# Fitting an antibody to the surface of SdhE

A surface that mixes greasy side chains, charges and exposed backbone poses a chemical problem: a binder must cover the nonpolar parts while supplying partners for the polar groups it shields from water. Such a site, formed by helices and loops, lies on the FAD assembly factor SdhE from a Betaproteobacteria bacterium. The binder here was an antibody Fv, numbered sequentially along each chain.

Target: MVTHTELNRMRWRCRRGMLENDLILTRFLDLRGEGITDQEVVALDRLLGLSDNELWDLLAGRQEPVDVAVKPLLDALRAI

Starting design: VH: QVQLKQSGPGLVQPSQSLSITCTVSGFPLSHYVFHWVRQSPGKGLEWLGVIIGKSVTKYNTPFTSRLSINKDNSKSQVFFKMNSLQSNDTAIYYCARQDKSPRGGIDYWGQGTLVTVSA VL: DILLTQSPVILSVSPGERVSFSCRASQSVSNYLHWYQQRTNGSPRLLIKYATQLASGIPSRFSGSGSGTDFTLSINSVESEDIADYYCQQYNSFPLTFGAGTKLELK

This is the structural model for those sequences.
């Protein structure tokens, strides 16, 4: 199914080389597995377009996203 | 005022478990990365592991089978548990906060807990 | 694991002298190298982060330089309160590792 193949591609993309971000994103994908929603995939793709420092500030809760569409995913990432 | 206060036993029998609680104040625990580091004459400063967010952890390889790091953000507490202690686990154990930057410095340390494993 | 080699083991200096501490990494750590001070019976205290940045509350007599594999911590005029052990630490990759330290003492 497209979702399984897409999940594996997302795992590759989440290995960005910034240690803290990589740990959080990898954990999230492990927890969701094939249960990741299309909305979560779209939001994750937008978050992966940010710099590592920008993403870290969002994940750590020190800044809020300009794009409110990513907020539900960001809340889920902050909860793990 | 940022503070990290550690509790836990000072003398541990061989094969027993070590538990240390690090209680923090002056900052929201959930916004920071926490490390556990120990210090002994034989190995110096030795990184044990890290906890990020609520439950995301990474442990130093020799300790993966016997180390557990947890935290309760609502109680501002980080927990360290290590099983099957031996005499070479005698050390000062620290909880330590990473600054807000990625790959950052460890800017605040607990007072340390001296753990002695009897022979 | 990235090995950090600190030299010398002991530095003996007179008050007011300039002193330098060496830390060499077994592979590049970019600028992800931090320095700590530990006084007798104290916990480590962050001095320098990212090889060159002075941490909050640290006196300007402390400075750091280097990148990649070769790093230096300097005190431009040693004071009696600087008597301590000094450690470098890398955060380029897990596991985090520390040097064995350099002891600073007064003559």

Every structure and binding outcome below was computed, and none was measured. Each mutant was made from, and compared with, the best design so far, called the baseline.

## 1. Heavy-chain R103K

In CDR-H3, heavy-chain Arg103 packed on target Leu19 and hydrogen-bonded to the backbone of Gly17, while its own backbone bonded to Glu20. When R103K was introduced, predicted binding was essentially unchanged, and the baseline stood. Lysine, also long and cationic, reproduced these contacts.

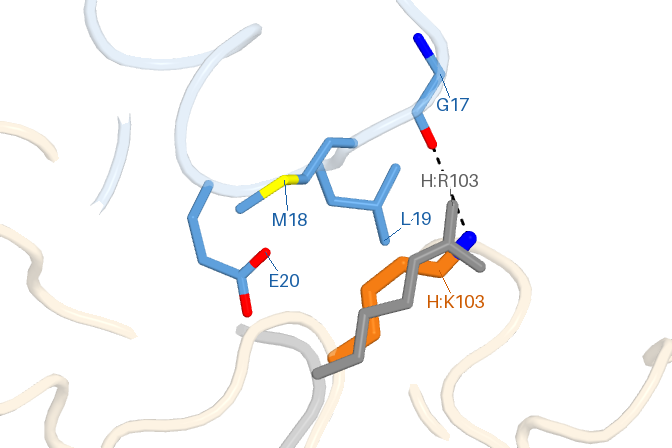
Heavy-chain R103K, with the old side chain gray, the new one orange, and target Gly17, Met18, Leu19 and Glu20 blue. In every panel, a dashed line is a polar contact in that particular model; the text goes by what most predictions agree on, which may be fewer bonds.

## 2. Light-chain N92L

Light-chain Asn92, in CDR-L3, only grazed target Leu19. The change left the modelled complex about as stable and was not kept. Leucine made similarly marginal contact, probably lying too far out to bury much surface.

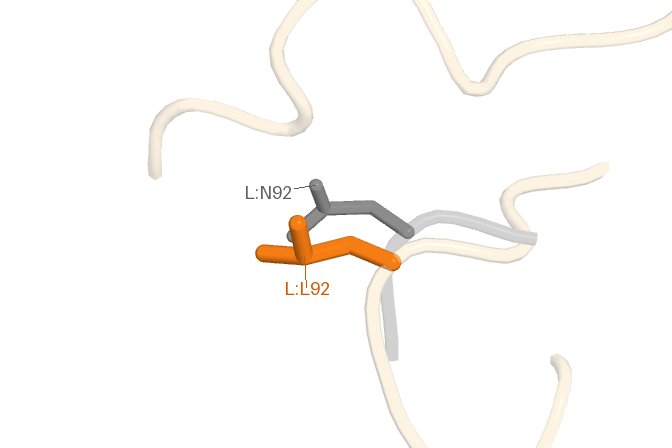
Light-chain N92L, with no target residue close enough to be drawn.

## 3. Heavy-chain S101G

Heavy-chain Ser101, in CDR-H3, brushed target Trp56. The S101G substitution was neutral for predicted affinity and was set aside. Glycine lightly touched Trp56 and Arg62, suggesting that the hydroxyl had contributed little.

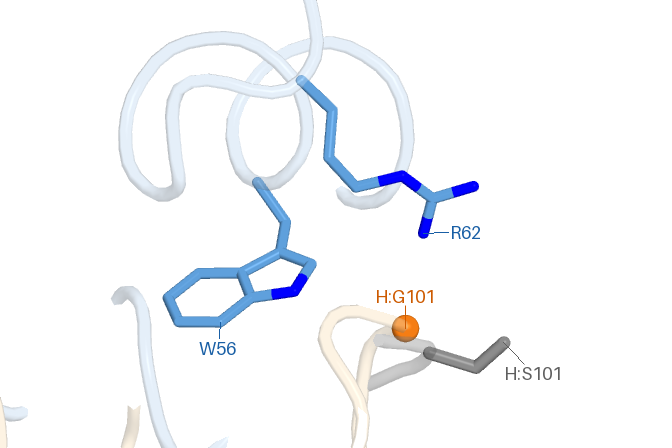
Heavy-chain S101G beside target Trp56 and Arg62.

## 4. Heavy-chain I52M

From CDR-H2, heavy-chain Ile52 packed against target Glu20, Leu23, Ile24 and Trp56. With I52M, predicted binding improved, and the mutant became the baseline. Methionine kept Glu20, Leu23 and Ile24 but lost Trp56, so added contacts could not explain the gain. Its flexible, unbranched chain may have fitted the helical surface with less strain.

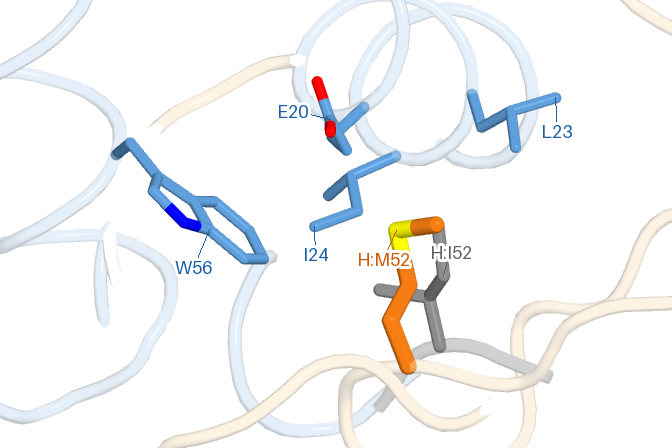
Heavy-chain I52M among target Glu20, Leu23, Ile24 and Trp56.

## 5. Heavy-chain K100E

Heavy-chain Lys100, in CDR-H3, lay against target Arg62 and used its backbone to hydrogen-bond with Trp56 and Arg62. The change stabilized the modelled complex and was carried forward. Glutamate made the same contacts, so the likely benefit was electrostatic: a negative charge had replaced a positive one beside the arginine.

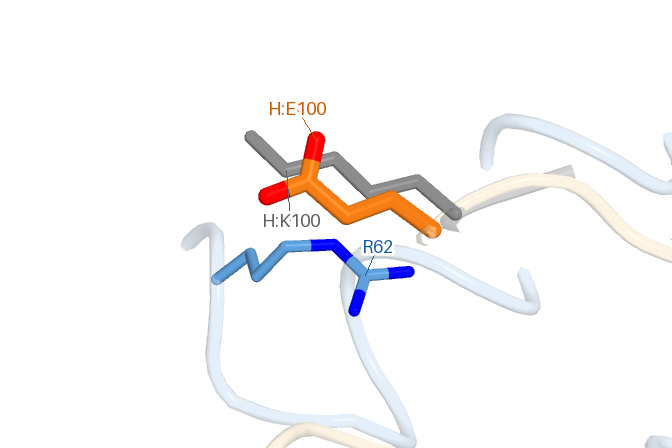
Heavy-chain K100E beside target Arg62.

## 6. Heavy-chain G53P

Heavy-chain Gly53, in CDR-H2, had no consistent contact with the target. The G53P substitution sharply reduced predicted affinity and was rejected. No reliable binding arrangement emerged. Proline restricts the backbone and removes its amide hydrogen, so it may have distorted a loop whose neighboring residues gripped the target.

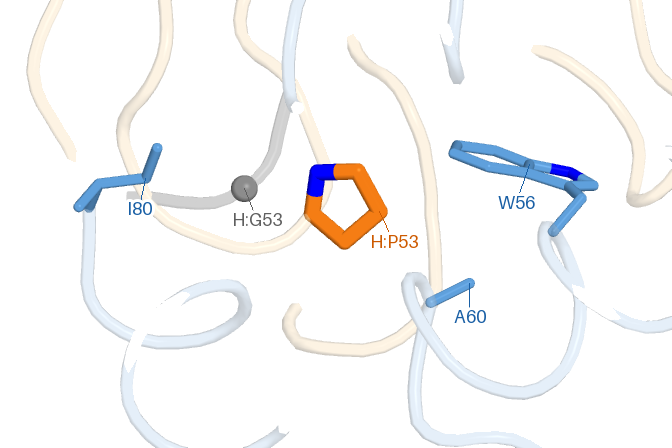
Heavy-chain G53P with target Trp56, Ala60 and Ile80.

## 7. Heavy-chain M52K

Heavy-chain Met52 rested on target Glu20, Leu23 and Ile24. When M52K was introduced, predicted binding was greatly weakened, and methionine stayed. The mutant could not be placed confidently on the target. Despite the nearby glutamate, burying a charge probably cost too much where nonpolar isoleucine and methionine had both fitted.

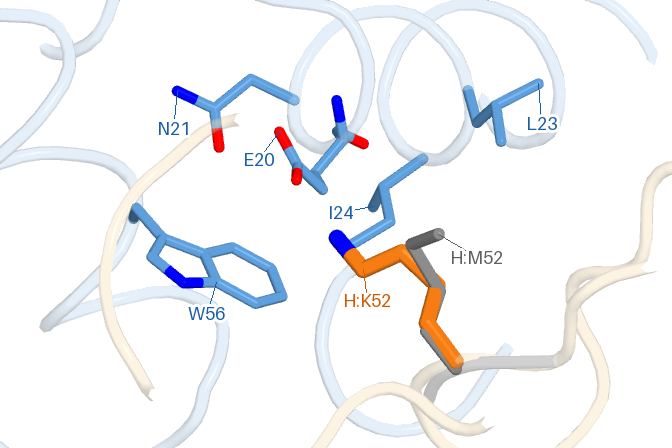
Heavy-chain M52K, laid onto the earlier design's pose, with target Glu20, Leu23, Ile24 and Trp56.

## 8. Heavy-chain P102G

In CDR-H3, heavy-chain Pro102 packed on target Met18, Asn53 and Trp56. The change made the modelled complex more stable and entered the baseline. Glycine only skimmed Met18, Glu20 and Trp56, and heavy-chain Lys54 lost its packing on target Ile80. The contacts did not explain the gain; perhaps the loop settled better without proline's bulk and rigidity.

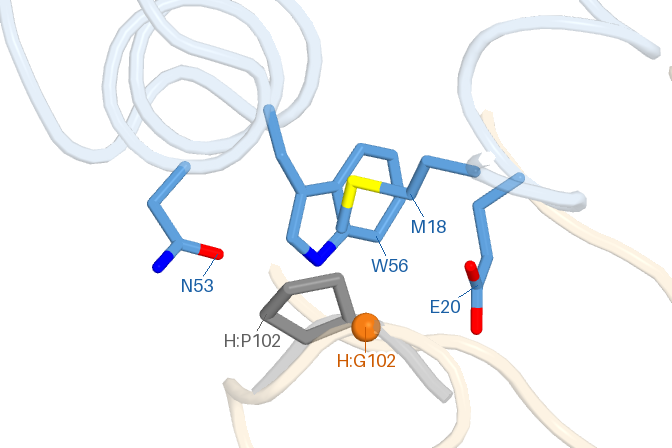
Heavy-chain P102G near target Met18, Glu20, Asn53 and Trp56.

## 9. Heavy-chain S55L

Heavy-chain Ser55, in CDR-H2, hydrogen-bonded through both backbone and side chain to the backbone of Ile80, the target's last residue. The S55L substitution greatly lowered predicted affinity and was discarded. Leucine kept only the backbone-to-backbone bond. Losing the hydroxyl, perhaps compounded by added bulk, was the likely cause.

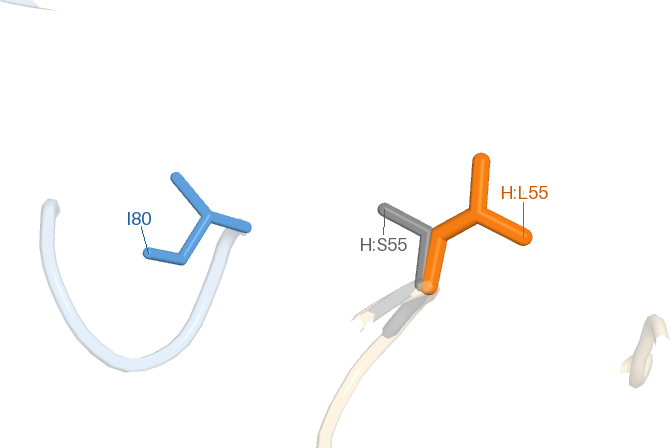
Heavy-chain S55L beside target Ile80.

## 10. Heavy-chain E100Y

Heavy-chain Glu100 packed on target Arg62, with backbone hydrogen bonds to Trp56 and Arg62. With E100Y, predicted binding was much weaker, so glutamate remained. Tyrosine preserved the backbone bonds but lost the packing. The ring apparently could neither lie along the arginine, as lysine and glutamate had, nor complement its charge.

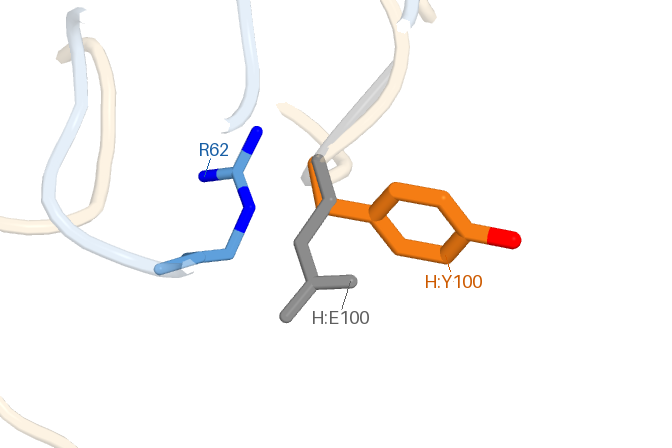
Heavy-chain E100Y beside target Arg62.

## 11. Heavy-chain G102S

Heavy-chain Gly102 made only glancing contact with target Met18, Glu20 and Trp56. The change destabilized the modelled complex and was dropped. Serine packed on Met18 and hydrogen-bonded to Glu20, yet these additions did not pay. Since glycine also outperformed proline, the position probably needed backbone freedom or minimal bulk.

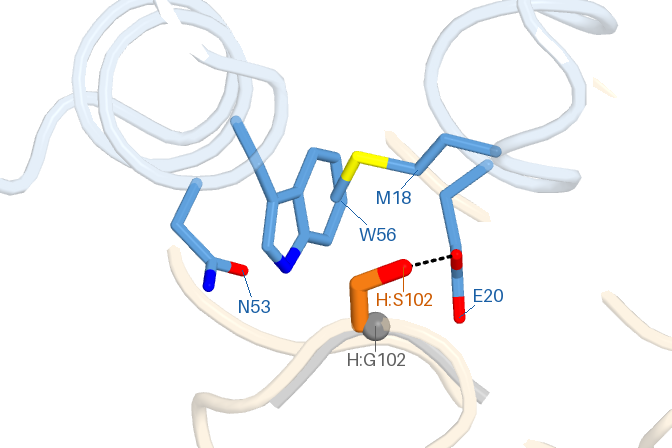
Heavy-chain G102S near target Met18, Glu20, Asn53 and Trp56.

## 12. Heavy-chain S101Y

Heavy-chain Ser101 now lightly touched target Glu20 and Trp56. The S101Y substitution reduced predicted affinity, and serine was retained. Tyrosine merely brushed Asn53, Trp56 and Arg62, while heavy-chain Glu100 stopped packing on target Arg62. Where serine and glycine had been tolerated, a large ring seemed to disturb its neighbor.

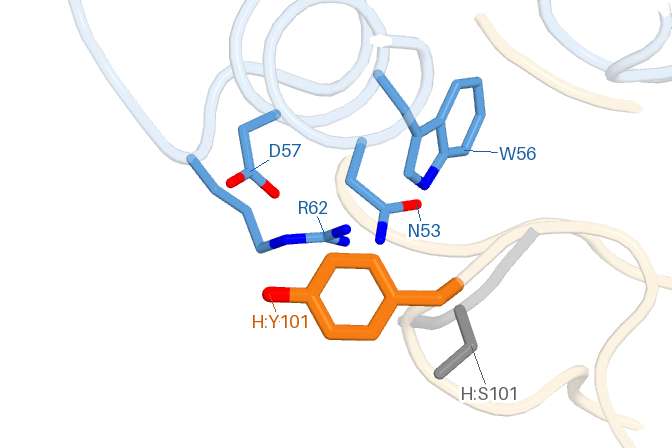
Heavy-chain S101Y with target Asn53, Trp56, Asp57 and Arg62.

## 13. Heavy-chain R103Q

Heavy-chain Arg103 contacted target Gly17, Leu19 and Glu20. When R103Q was introduced, predicted binding improved, giving a new baseline. Glutamine hydrogen-bonded to the backbone of Leu19 instead of Gly17, packed on Met18 as well as Leu19, and kept the backbone bond to Glu20. Its shorter, neutral side chain plausibly matched this stretch better than arginine or lysine.

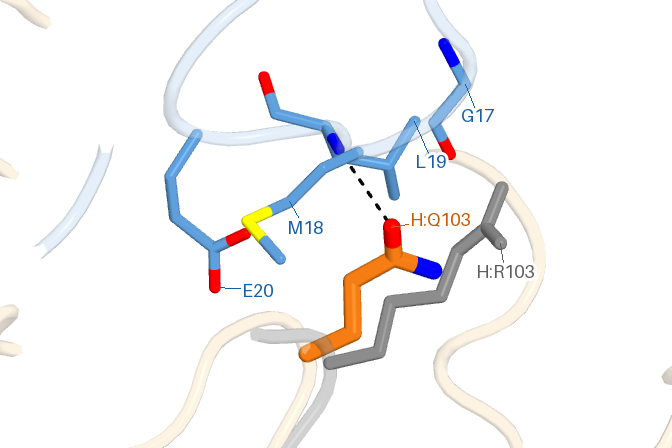
Heavy-chain R103Q against target Gly17, Met18, Leu19 and Glu20.

## 14. Heavy-chain Q103I

Heavy-chain Gln103 combined packing on target Met18 and Leu19 with hydrogen bonds to Leu19 and Glu20. The change strongly destabilized the modelled complex and was not adopted. No dependable pose was found. Unlike arginine, lysine and glutamine, isoleucine branches near the backbone and lacks a polar tip, so it probably could not satisfy the target's exposed backbone.

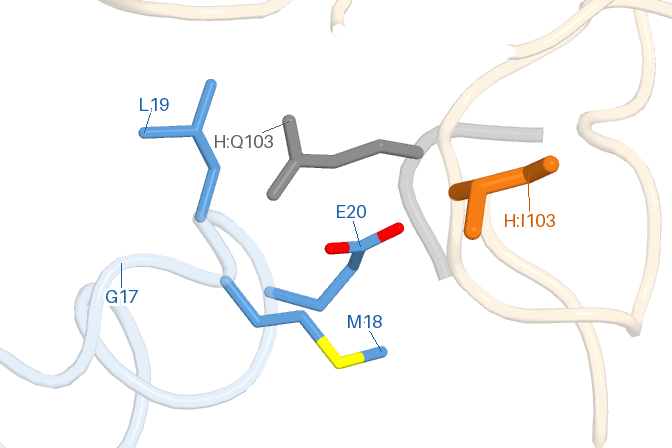
Heavy-chain Q103I with target Gly17, Met18, Leu19 and Glu20.

## 15. Heavy-chain H31K/light-chain S93Q

Heavy-chain His31, in CDR-H1, packed on target Gly61 and Arg62, hydrogen-bonded to the Gly61 backbone, and bonded to Arg62 through its own backbone. Light-chain Ser93, in CDR-L3, grazed target Leu19. Together the substitutions enhanced predicted affinity, and both were kept. Lysine retained only the Gly61 packing and the backbone bond to Arg62, while glutamine still barely reached Leu19. These contacts offered no explanation, and neither change could be credited alone.

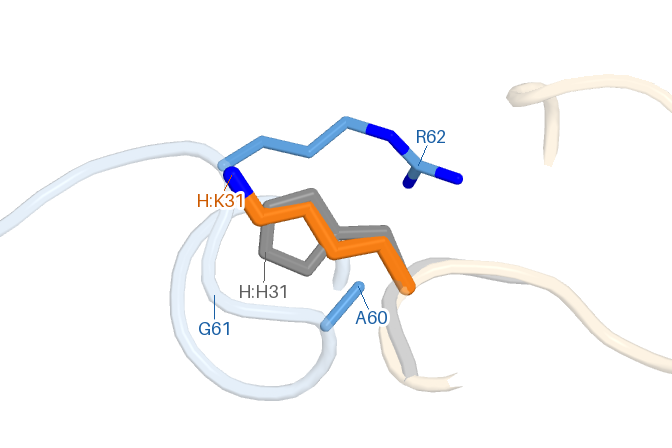
Heavy-chain H31K beside target Ala60, Gly61 and Arg62.

## 16. Heavy-chain Y32F/light-chain F94A

Heavy-chain Tyr32, in CDR-H1, brushed target Arg62, and light-chain Phe94, in CDR-L3, packed on target Leu19 and Leu23. With both changes, predicted binding weakened, and the baseline stood. Heavy-chain Phe32 still brushed Arg62, whereas light-chain Ala94 lost Leu23 and scarcely touched Leu19. Uncovering the leucines was a plausible cause, although neither change was tested separately.

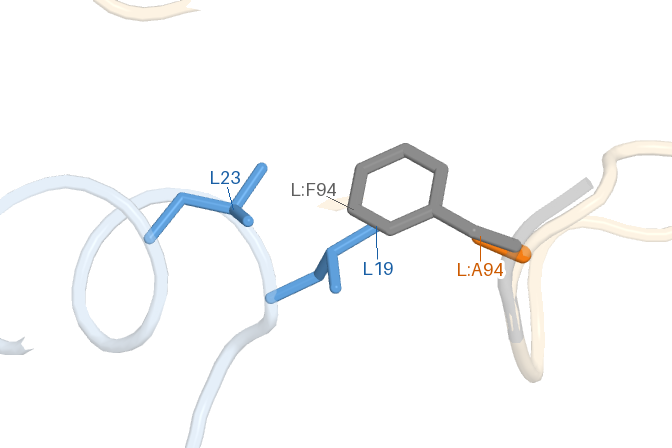
Light-chain F94A beside target Leu19 and Leu23.

## What the predictions favor at this site

The best design was mutant 15, carrying heavy-chain H31K/I52M/K100E/P102G/R103Q and light-chain S93Q. It was predicted to bind far better than the starting design, with a confidently modelled interface.

Final design: VH: QVQLKQSGPGLVQPSQSLSITCTVSGFPLSKYVFHWVRQSPGKGLEWLGVIMGKSVTKYNTPFTSRLSINKDNSKSQVFFKMNSLQSNDTAIYYCARQDESGQGGIDYWGQGTLVTVSA VL: DILLTQSPVILSVSPGERVSFSCRASQSVSNYLHWYQQRTNGSPRLLIKYATQLASGIPSRFSGSGSGTDFTLSINSVESEDIADYYCQQYNQFPLTFGAGTKLELK

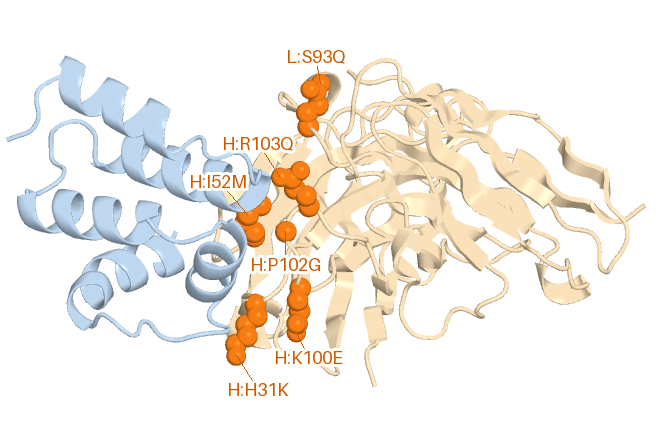
The final complex, with the target pale blue, the binder pale orange, and side chains that differ from the start as orange spheres.

The predictions favor nonpolar cover for target Leu19, Leu23, Ile24 and Trp56, supplied mainly by heavy-chain Val33, Met52 and Val56 and light-chain Tyr91 and Phe94. Target Glu20 received hydrogen bonds from heavy-chain Gln98, light-chain Tyr91 and the backbone of heavy-chain Gln103. Of these positions, only heavy-chain 52 and 103 were varied alone.

Exposed target backbone appears to want neutral polar partners: heavy-chain Gln103 at Leu19 and heavy-chain Ser55 at Ile80. Target Arg62 favors an acid, and heavy-chain Glu100 formed a salt bridge with it in the final model. The adjoining loop fares best with a small residue at heavy-chain 101 and glycine at 102.

In the heavy chain, the predictions argue against lysine at 52, proline at 53, nonpolar replacements at 55 and 103, and large rings at 100 and 101.